Minibinder variants against a 3'-5' exoribonuclease domain-containing protein

The binder covered a surface of helices, strands and loops where exposed aromatic side chains lay beside several acidic ones. This surface belonged to a 3'-5' exoribonuclease domain-containing protein from Betaproteobacteria, and the sequence used may be just one domain of it. All structures and outcomes here were computed, and none came from an experiment.

Target sequence: MSSIASTRYWFDTEFDERGPDIQLISIGIVAEDGRTYHAASADYDDSGANDWLRAHVLPPLATLERKSRARIRQEVLTFLDPAPSEIWAYFGEYDWIVLRQLIGHMLDWPAGWPLSHMNLEQLRLHLGGPALPPHCGTVHNALDDALWCREAWQHLTRRGTACS

Starting binder, 67 residues: GLTEEEKLEKLRSMSDEETRAFLKKNGIRPVALLFVRMFKANPEAYGSEPPPFAKLPIVISRVIEFI

Predicted starting complex, target first:
């Protein structure tokens, strides 16, 4: 059967909206094949971070190398090979904006990549709102959040054999 | 001024139309309205737990600064 093979990625960002651009703080990506990517932006200006970001988002970054946005962009473009057919995020409306801003102008978006993200919360609600598995990593660590997103996706999409 | 709790209660009392106008006035993308709705449906998720709703407090904490 000819099929478009699903090449799935799950991602999360931490970000700070302080104007027309949403500033990337960090990004985590998990590929269907198990590869992971995790980076923190050297270009984030933390001088205006609010108390909540300082308490919950900035501390997990202490162990990460900070990279320019240009470097993160190139590494993300390289990491998303094989080319995505689906890009998932949990409540990903902001994450999608942040990712699209990272890649740049609309014409810089690679041909054939999805033009919209797959929103895990919308899938959950479509399925009747089942509970999701617990987050066992560090919340607000973008890679751990992305790993949780894949686990939650697997939970929602698991084929059950006992119910039919 | 208002405490964080008072700001959160003010936000909860606002209609969607009031919230949309408030976001626009303060330069916050209207996509934040989805997060305000999520907060209103489940206020205990804000700020008291490390929930799977990591985006809720990152968005809401910025919104209430303008209240």
């Amino acid at each position: 059967m000819s099929s478009i093979a699903s090449t799935r990625y799950w991602f999360d960002t931490e970000f700070d909206e302080r104007g027309p651009d949403i500033q990337l703080i960090s990004i985590g990506i998990v590929a269907e094949d198990g590869r992971t990517y995790h980076a923190a932006s050297a270009d984030y200006d933390d001088s205006g971070a609010n108390d909540w970001l300082r308490a919950h988002v900035l501390p997990p970054l202490a162990t990460l190398e900070r990279k320019s946005r240009a470097r993160i962009r190139q590494e993300v473009l390289t990491f998303l090979d094989p080319a995505p057919s689906e890009i998932w995020a949990y409540f990903g409306e902001y994450d999608w904006i942040v990712l699209r801003q990272l890649i740049g102008h609309m014409l810089d978006w690679p041909a054939g990549w999805p033009l919209s993200h797959m929103n895990l919360e919308q899938l959950r609600l479509h399925l009747g709102g089942p509970a999701l598995p617990p987050h066992c990593g560090t919340v607000h660590n973008a890679l751990d959040d992305a790993l949780w997103c894949r686990e939650a996706w697997q939970h929602l999409t698991r084929r059950g054999t006992a119910c039919s | 001024g208002l405490t964080e709790e008072e700001k959160l209660e003010k936000l909860r009392s606002m209609s969607d139309e009031e919230t949309r106008a408030f976001l626009k006035k303060n330069g916050i993308r209207p996509v934040a309205l989805l997060f305000v709705r999520m907060f209103k449906a489940n206020p205990e998720a804000y700020g008291s737990e490390p929930p799977p709703f990591a985006k809720l407090p990152i968005v809401i904490s910025r919104v209430i600064e303008f209240i």

In the starting model, the binder's third helix (V31, L34, F35, M38) lay against target F91, E93 and Y94, with binder R29 reaching target E17 from the preceding loop. The fourth helix ran across target F15 and W52, and its K55 and R62 paired with target aspartates. Each variant was made from the best design so far, called the baseline, and compared with it. Mutations always refer to the binder.

I58V shortened a fourth-helix residue that had packed against target E14, F15, W52 and L53. The complex was predicted to form less readily, and no reliable pose emerged. Valine is one carbon smaller than isoleucine and probably left this largely hydrophobic pocket underfilled.

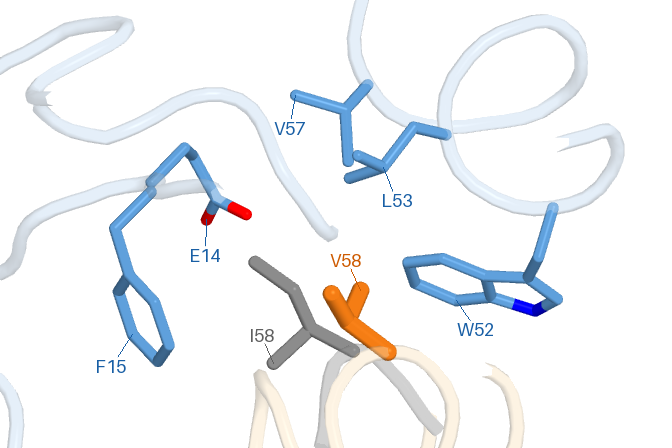
I58V laid onto the baseline pose near target E14, F15, W52 and L53, with the old side chain gray, the new one orange and target residues blue. Here and below, any dashes link polar atoms that lie close in one sampled model; only those that persist from model to model count as bonds in the text.

R12A+A54S changed a first-helix arginine with no steady target contact and a fourth-helix alanine that had grazed target W52, V139 and H140. Predicted binding improved, and the variant became the baseline, carrying both mutations forward. A12 stayed clear of the target, while S54 made a backbone hydrogen bond to target H140. Binder E49 gained packing on target V139, and binder P51 on target Y90 and H135, although binder R29, F53 and K55 each gave up a contact. The loop before the fourth helix may have settled more favorably, but neither mutation could be credited alone.

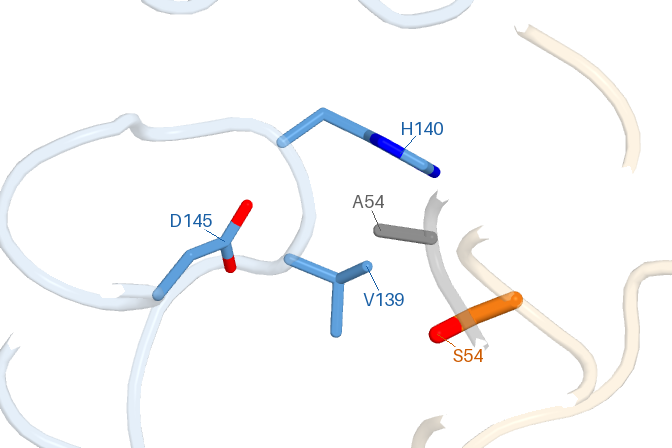
A54S with target V139, H140 and D145.

S61K replaced a fourth-helix serine that had hydrogen-bonded to target N50 and packed on W52. The mutant was expected to bind far less avidly than the baseline, and it could not be placed with confidence. A long lysine probably could neither fit this close approach nor reproduce the short hydrogen bond.

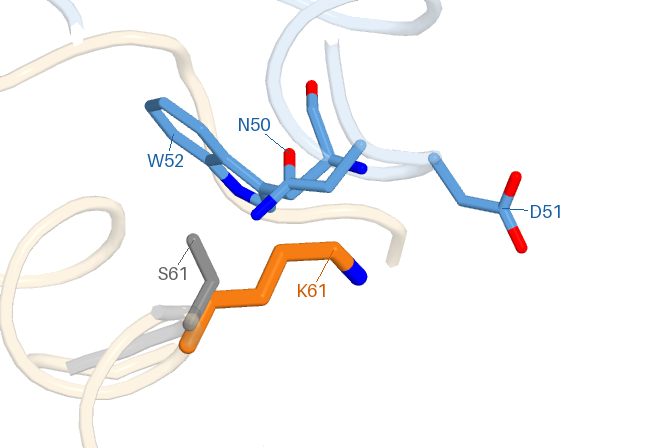
S61K laid onto the baseline pose beside target N50, D51 and W52.

P51R altered a loop proline that had rested on target Y90, H135 and W148. The modelled complex was likely much looser than the baseline's. The arginine only brushed Y90, and the contacts of binder E49 with target V139 and binder S54 with target H140 disappeared. A compact ring seemed to suit this aromatic patch better than a flexible, charged chain.

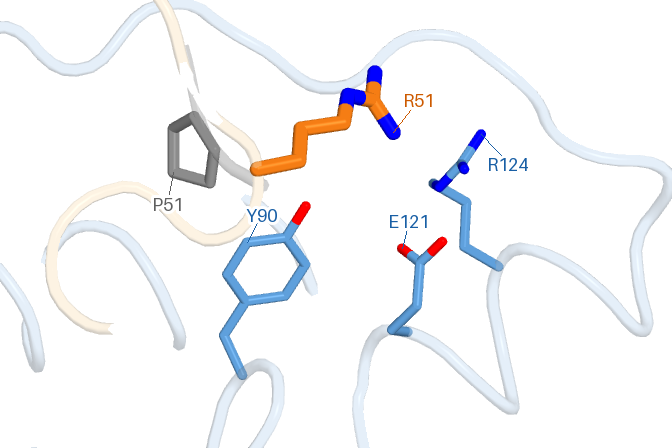
P51R near target Y90, E121 and R124, with the old binder laid onto the new pose.

P57L changed a fourth-helix proline that had packed on target W52. The complex formed much less readily in the prediction. Leucine still touched W52 and also reached target H140, but binder P51 and K55 came off target Y90 and the S54 hydrogen bond was lost. The larger side chain may have shifted the helix, at a cost that new packing elsewhere did not repay.

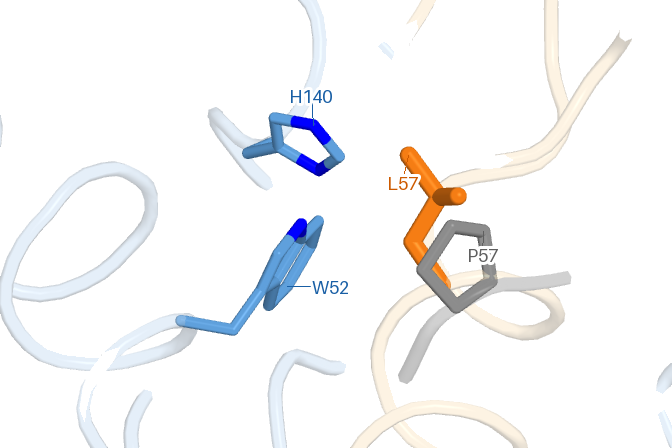
P57L with target W52 and H140.

P52K+P57G removed two fourth-helix prolines, which had lain on target Y90 and W52 respectively. Computed binding was severely impaired, and the model settled on no dependable pose. Both mutations took a ring away from an aromatic partner and freed the backbone, so either could have been responsible.

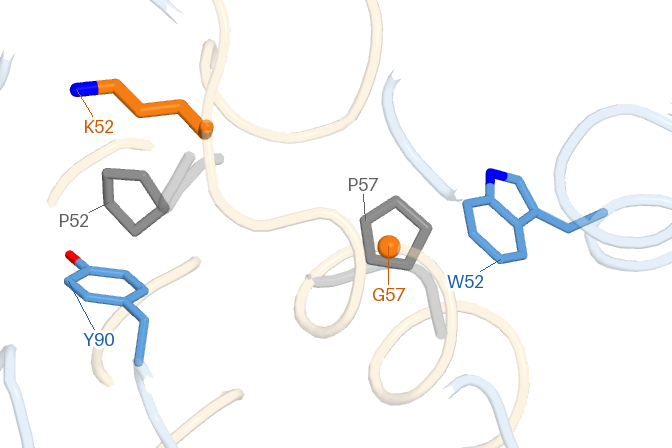
P52K+P57G laid onto the baseline pose with target W52 and Y90.

R29E+S61A reversed the charge of the loop arginine and removed the serine hydroxyl. R29 had formed a salt bridge with target E17, hydrogen-bonded to the backbone of G19 and P20, and packed on P20 and I22; S61 had engaged target N50 and W52. The mutant was predicted to bind much less avidly, with no trustworthy pose. Glutamate would be expected to repel E17, and alanine could not keep the side-chain bond to N50, but their shares were not separated.

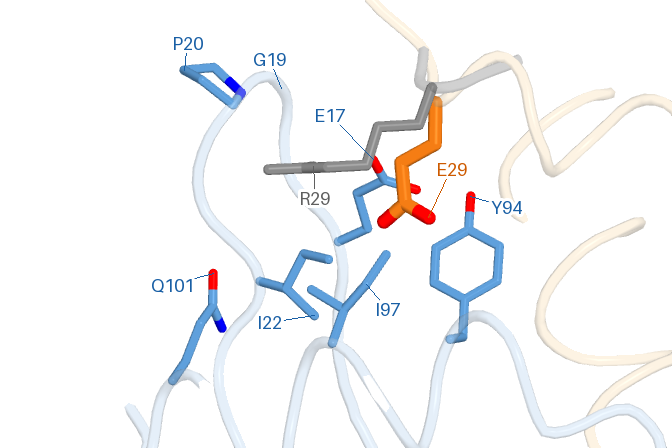
R29E laid onto the baseline pose near target E17, G19, P20 and I22.

R62S+E65I changed the polar end of the fourth helix. R62 had paired with target D16, hydrogen-bonded to the G48 backbone and packed on N50 and the like-charged R18, while E65 had hydrogen-bonded to target N50. The predicted complex was likely far looser, and its arrangement was uncertain. Serine lacks arginine's reach and charge, and isoleucine has no polar group, so together they probably dismantled this network.

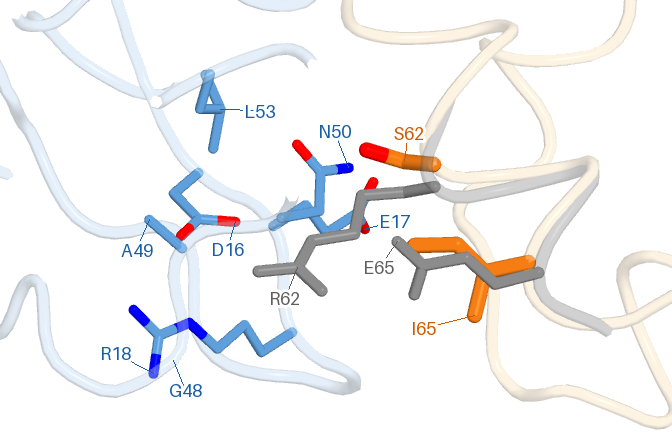
R62S+E65I laid onto the baseline pose with target D16, R18, G48 and N50.

F35I+P51V put branched side chains in place of a third-helix phenylalanine on target F91 and Y94 and the proline on target Y90, H135 and W148. The complex was computed to form far less readily, and no convincing pose was found. Keeping both positions hydrophobic was apparently not enough, though the pair did not show which mattered more.

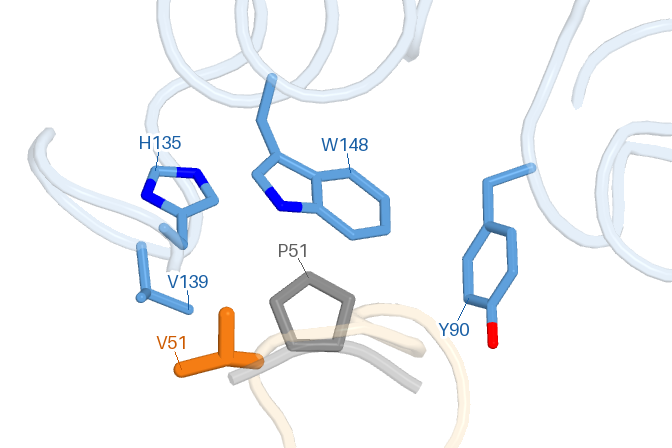
P51V with target Y90, H135, V139 and W148.

P52K alone replaced the proline on target Y90 at the start of the fourth helix. Predicted binding was greatly impaired, again without a reliable pose. This mutation was therefore enough to do the damage without P57G. Proline often suits the first turn of a helix, and here it may have both set the backbone and supplied a nonpolar face for the tyrosine.

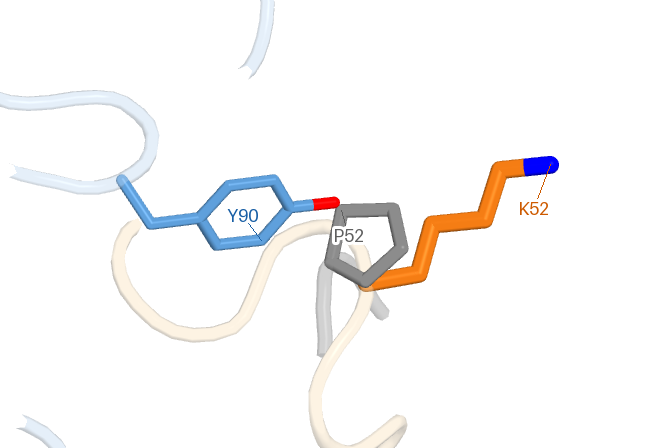
P52K with target Y90.

A32S+E49M changed a third-helix alanine that had scarcely touched target Y94 and a loop glutamate that had packed on target V139. The mutant was expected to bind far less avidly, and the model could not position it confidently. These modest contacts did not explain so large an effect, and neither mutation was tested alone.

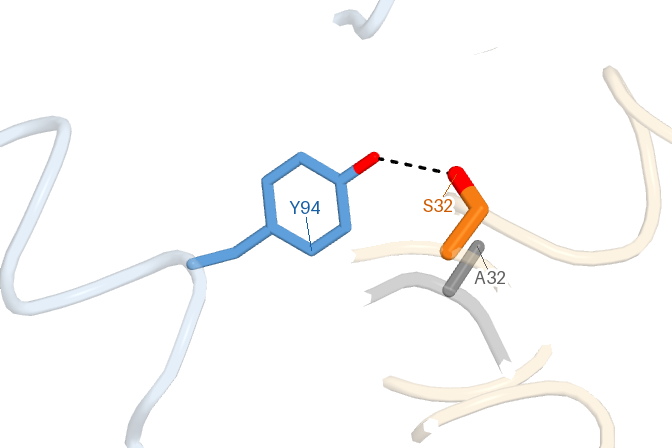
A32S with target Y94.

P57F put an aromatic ring in place of the proline on target W52. The modelled complex was likely much looser than the baseline's. Phenylalanine kept the W52 contact, and binder S54 now hydrogen-bonded to target E14 instead of H140. As with leucine, binder P51 and K55 left target Y90, suggesting that touching W52 was of little use unless the helix also sat as it did with proline.

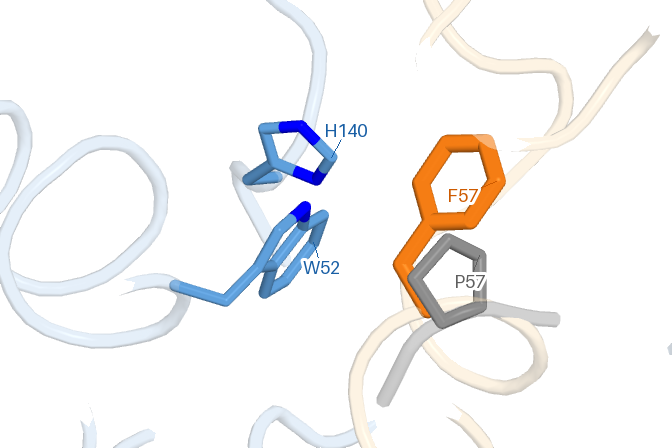
P57F with target W52 and H140.

F35V shrank the phenylalanine that had packed on target F91 and Y94. The complex was predicted to form less readily. Valine retained only Y94. Binder V31, A32 and F53 picked up contacts nearby, but binder E49 and P51 lost their packing on target V139, Y90 and H135. The binder may have shifted toward the vacated space at the expense of its loop.

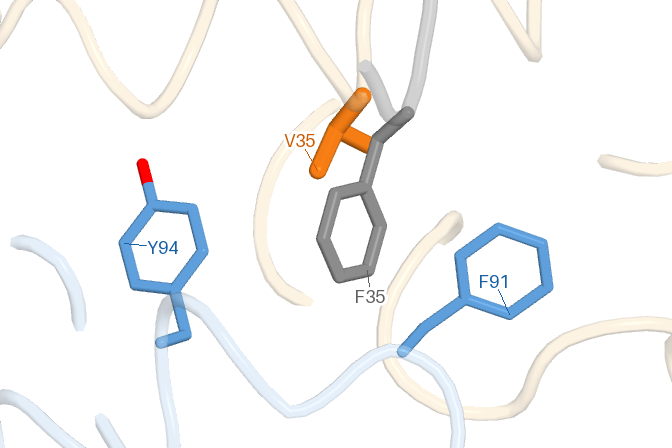
F35V with target F91 and Y94.

V31M+P51V lengthened a third-helix valine on target E93 and Y94 and replaced the proline on target Y90, H135 and W148. Computed binding was severely impaired, with no dependable pose. Every variant lacking P51 had fared badly, which pointed to the proline, although a contribution from methionine could not be excluded.

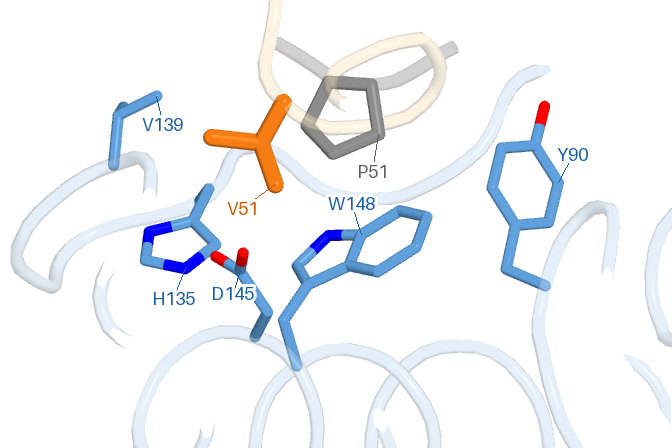
P51V with target Y90, H135, V139, D145 and W148.

A32M enlarged the alanine that had lain just within reach of target Y94. The mutant was predicted to bind much less avidly than the baseline, and no credible pose was obtained. The slight original contact may have marked a tight gap with no room for methionine.

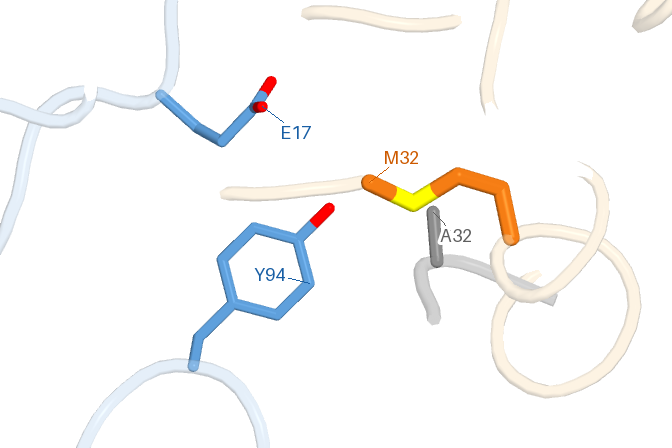
A32M with target E17 and Y94.

F35L+E49D replaced the phenylalanine on target F91 and Y94 and shortened the glutamate on target V139. The predicted complex was likely looser than the baseline's. Leucine touched only Y94, and aspartate hardly reached V139. Binder R29 also lost its bond to target G19, and binder K55 its packing on target Y90. Both new side chains seemed too short, with neither singled out as the cause.

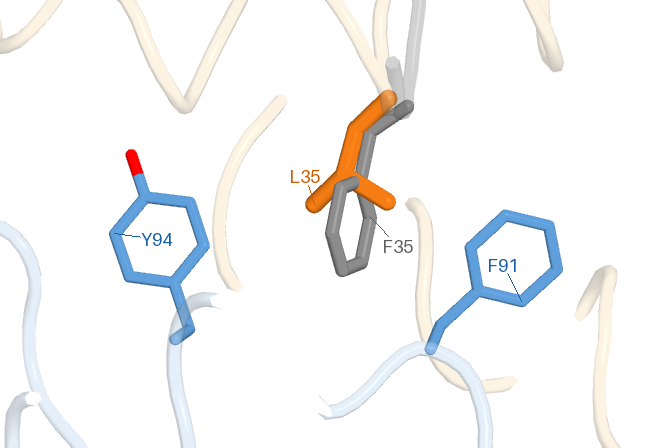
F35L with target F91 and Y94.

R29L+S54A replaced the arginine engaged with target E17, G19, P20 and I22 and reverted the serine whose backbone had bonded to target H140. The complex was computed to form far less readily, and its pose was unresolved. Leucine could offer packing but no charge or side-chain hydrogen bonds. That was a plausible cause, although the reversion may also have contributed.

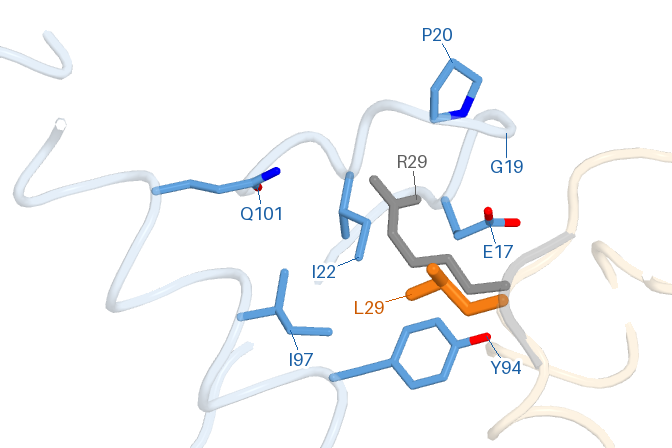
R29L laid onto the baseline pose near target E17, G19, P20 and I22.

P57V exchanged the proline on target W52 for a residue of similar size. Predicted binding was greatly impaired, and the binder had no reliable placement. Bulk alone thus seemed unable to explain the results at this position; proline's ring shape or its constraint on the backbone fitted them better.

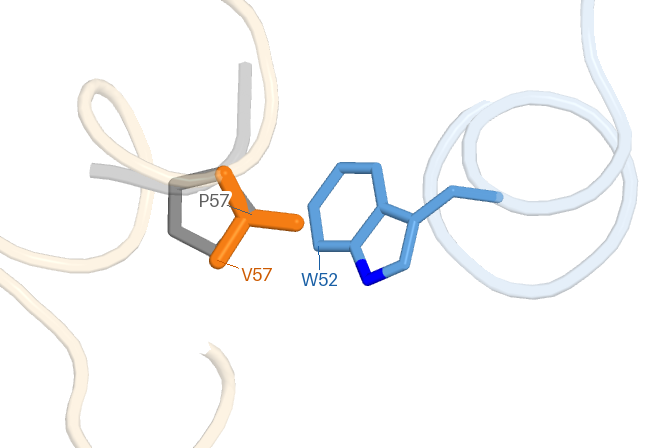
P57V with target W52.

P50E changed a loop proline that had only grazed target H135. The mutant was expected to bind more avidly than the baseline and took its place. The glutamate made no steady target contact, and the contacts of binder P51 with target H135 and binder S54 with target H140 disappeared. The contacts did not account for the gain, though a more relaxed loop was one possibility.

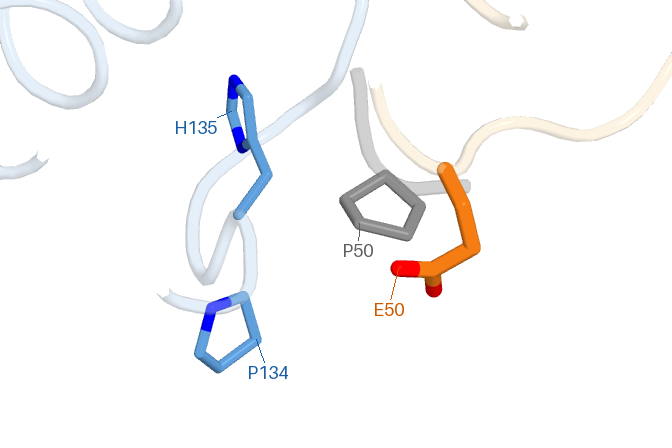
P50E with target P134 and H135.

The best design overall was R12A+P50E+A54S. It had a confidently modelled interface and was predicted to bind far better than the starting binder.

Final binder: GLTEEEKLEKLASMSDEETRAFLKKNGIRPVALLFVRMFKANPEAYGSEEPPFSKLPIVISRVIEFI

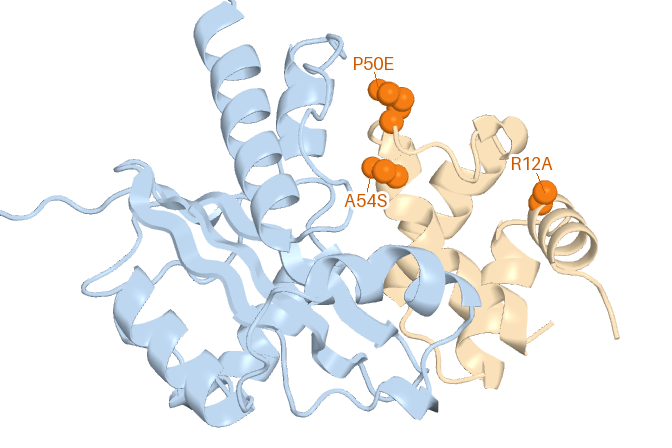
The final complex, with the target pale blue, the binder pale orange and the side chains that differ from the start shown as orange spheres.

The predictions favored a binder that fitted closely against the target's aromatic residues. They preferred prolines at binder positions 51 (on target Y90 and W148), 52 (on Y90 and F91) and 57 (on W52), and isoleucine over valine at 58, against target E14, F15 and W52. Beside target Y94, they favored phenylalanine at binder position 35 and a small alanine at 32. Binder V31, L34, M38 and V59 completed the packing but were never changed individually.

Around that core, the favored design offered polar partners: binder R29 for the backbone of target P20, K55 for target D12 and D95, R62 for target D16 and G48, and S61 and E65 for target N50. K55 was never varied, and R29, R62 and E65 changed only in double mutants, so their individual importance remained an inference. The predictions argued against long side chains at binder positions 32 and 61, smaller ones at 35 and 58, and any of the tested replacements for the three packing prolines. The favorable variants instead changed positions that had made little or no contact with the target.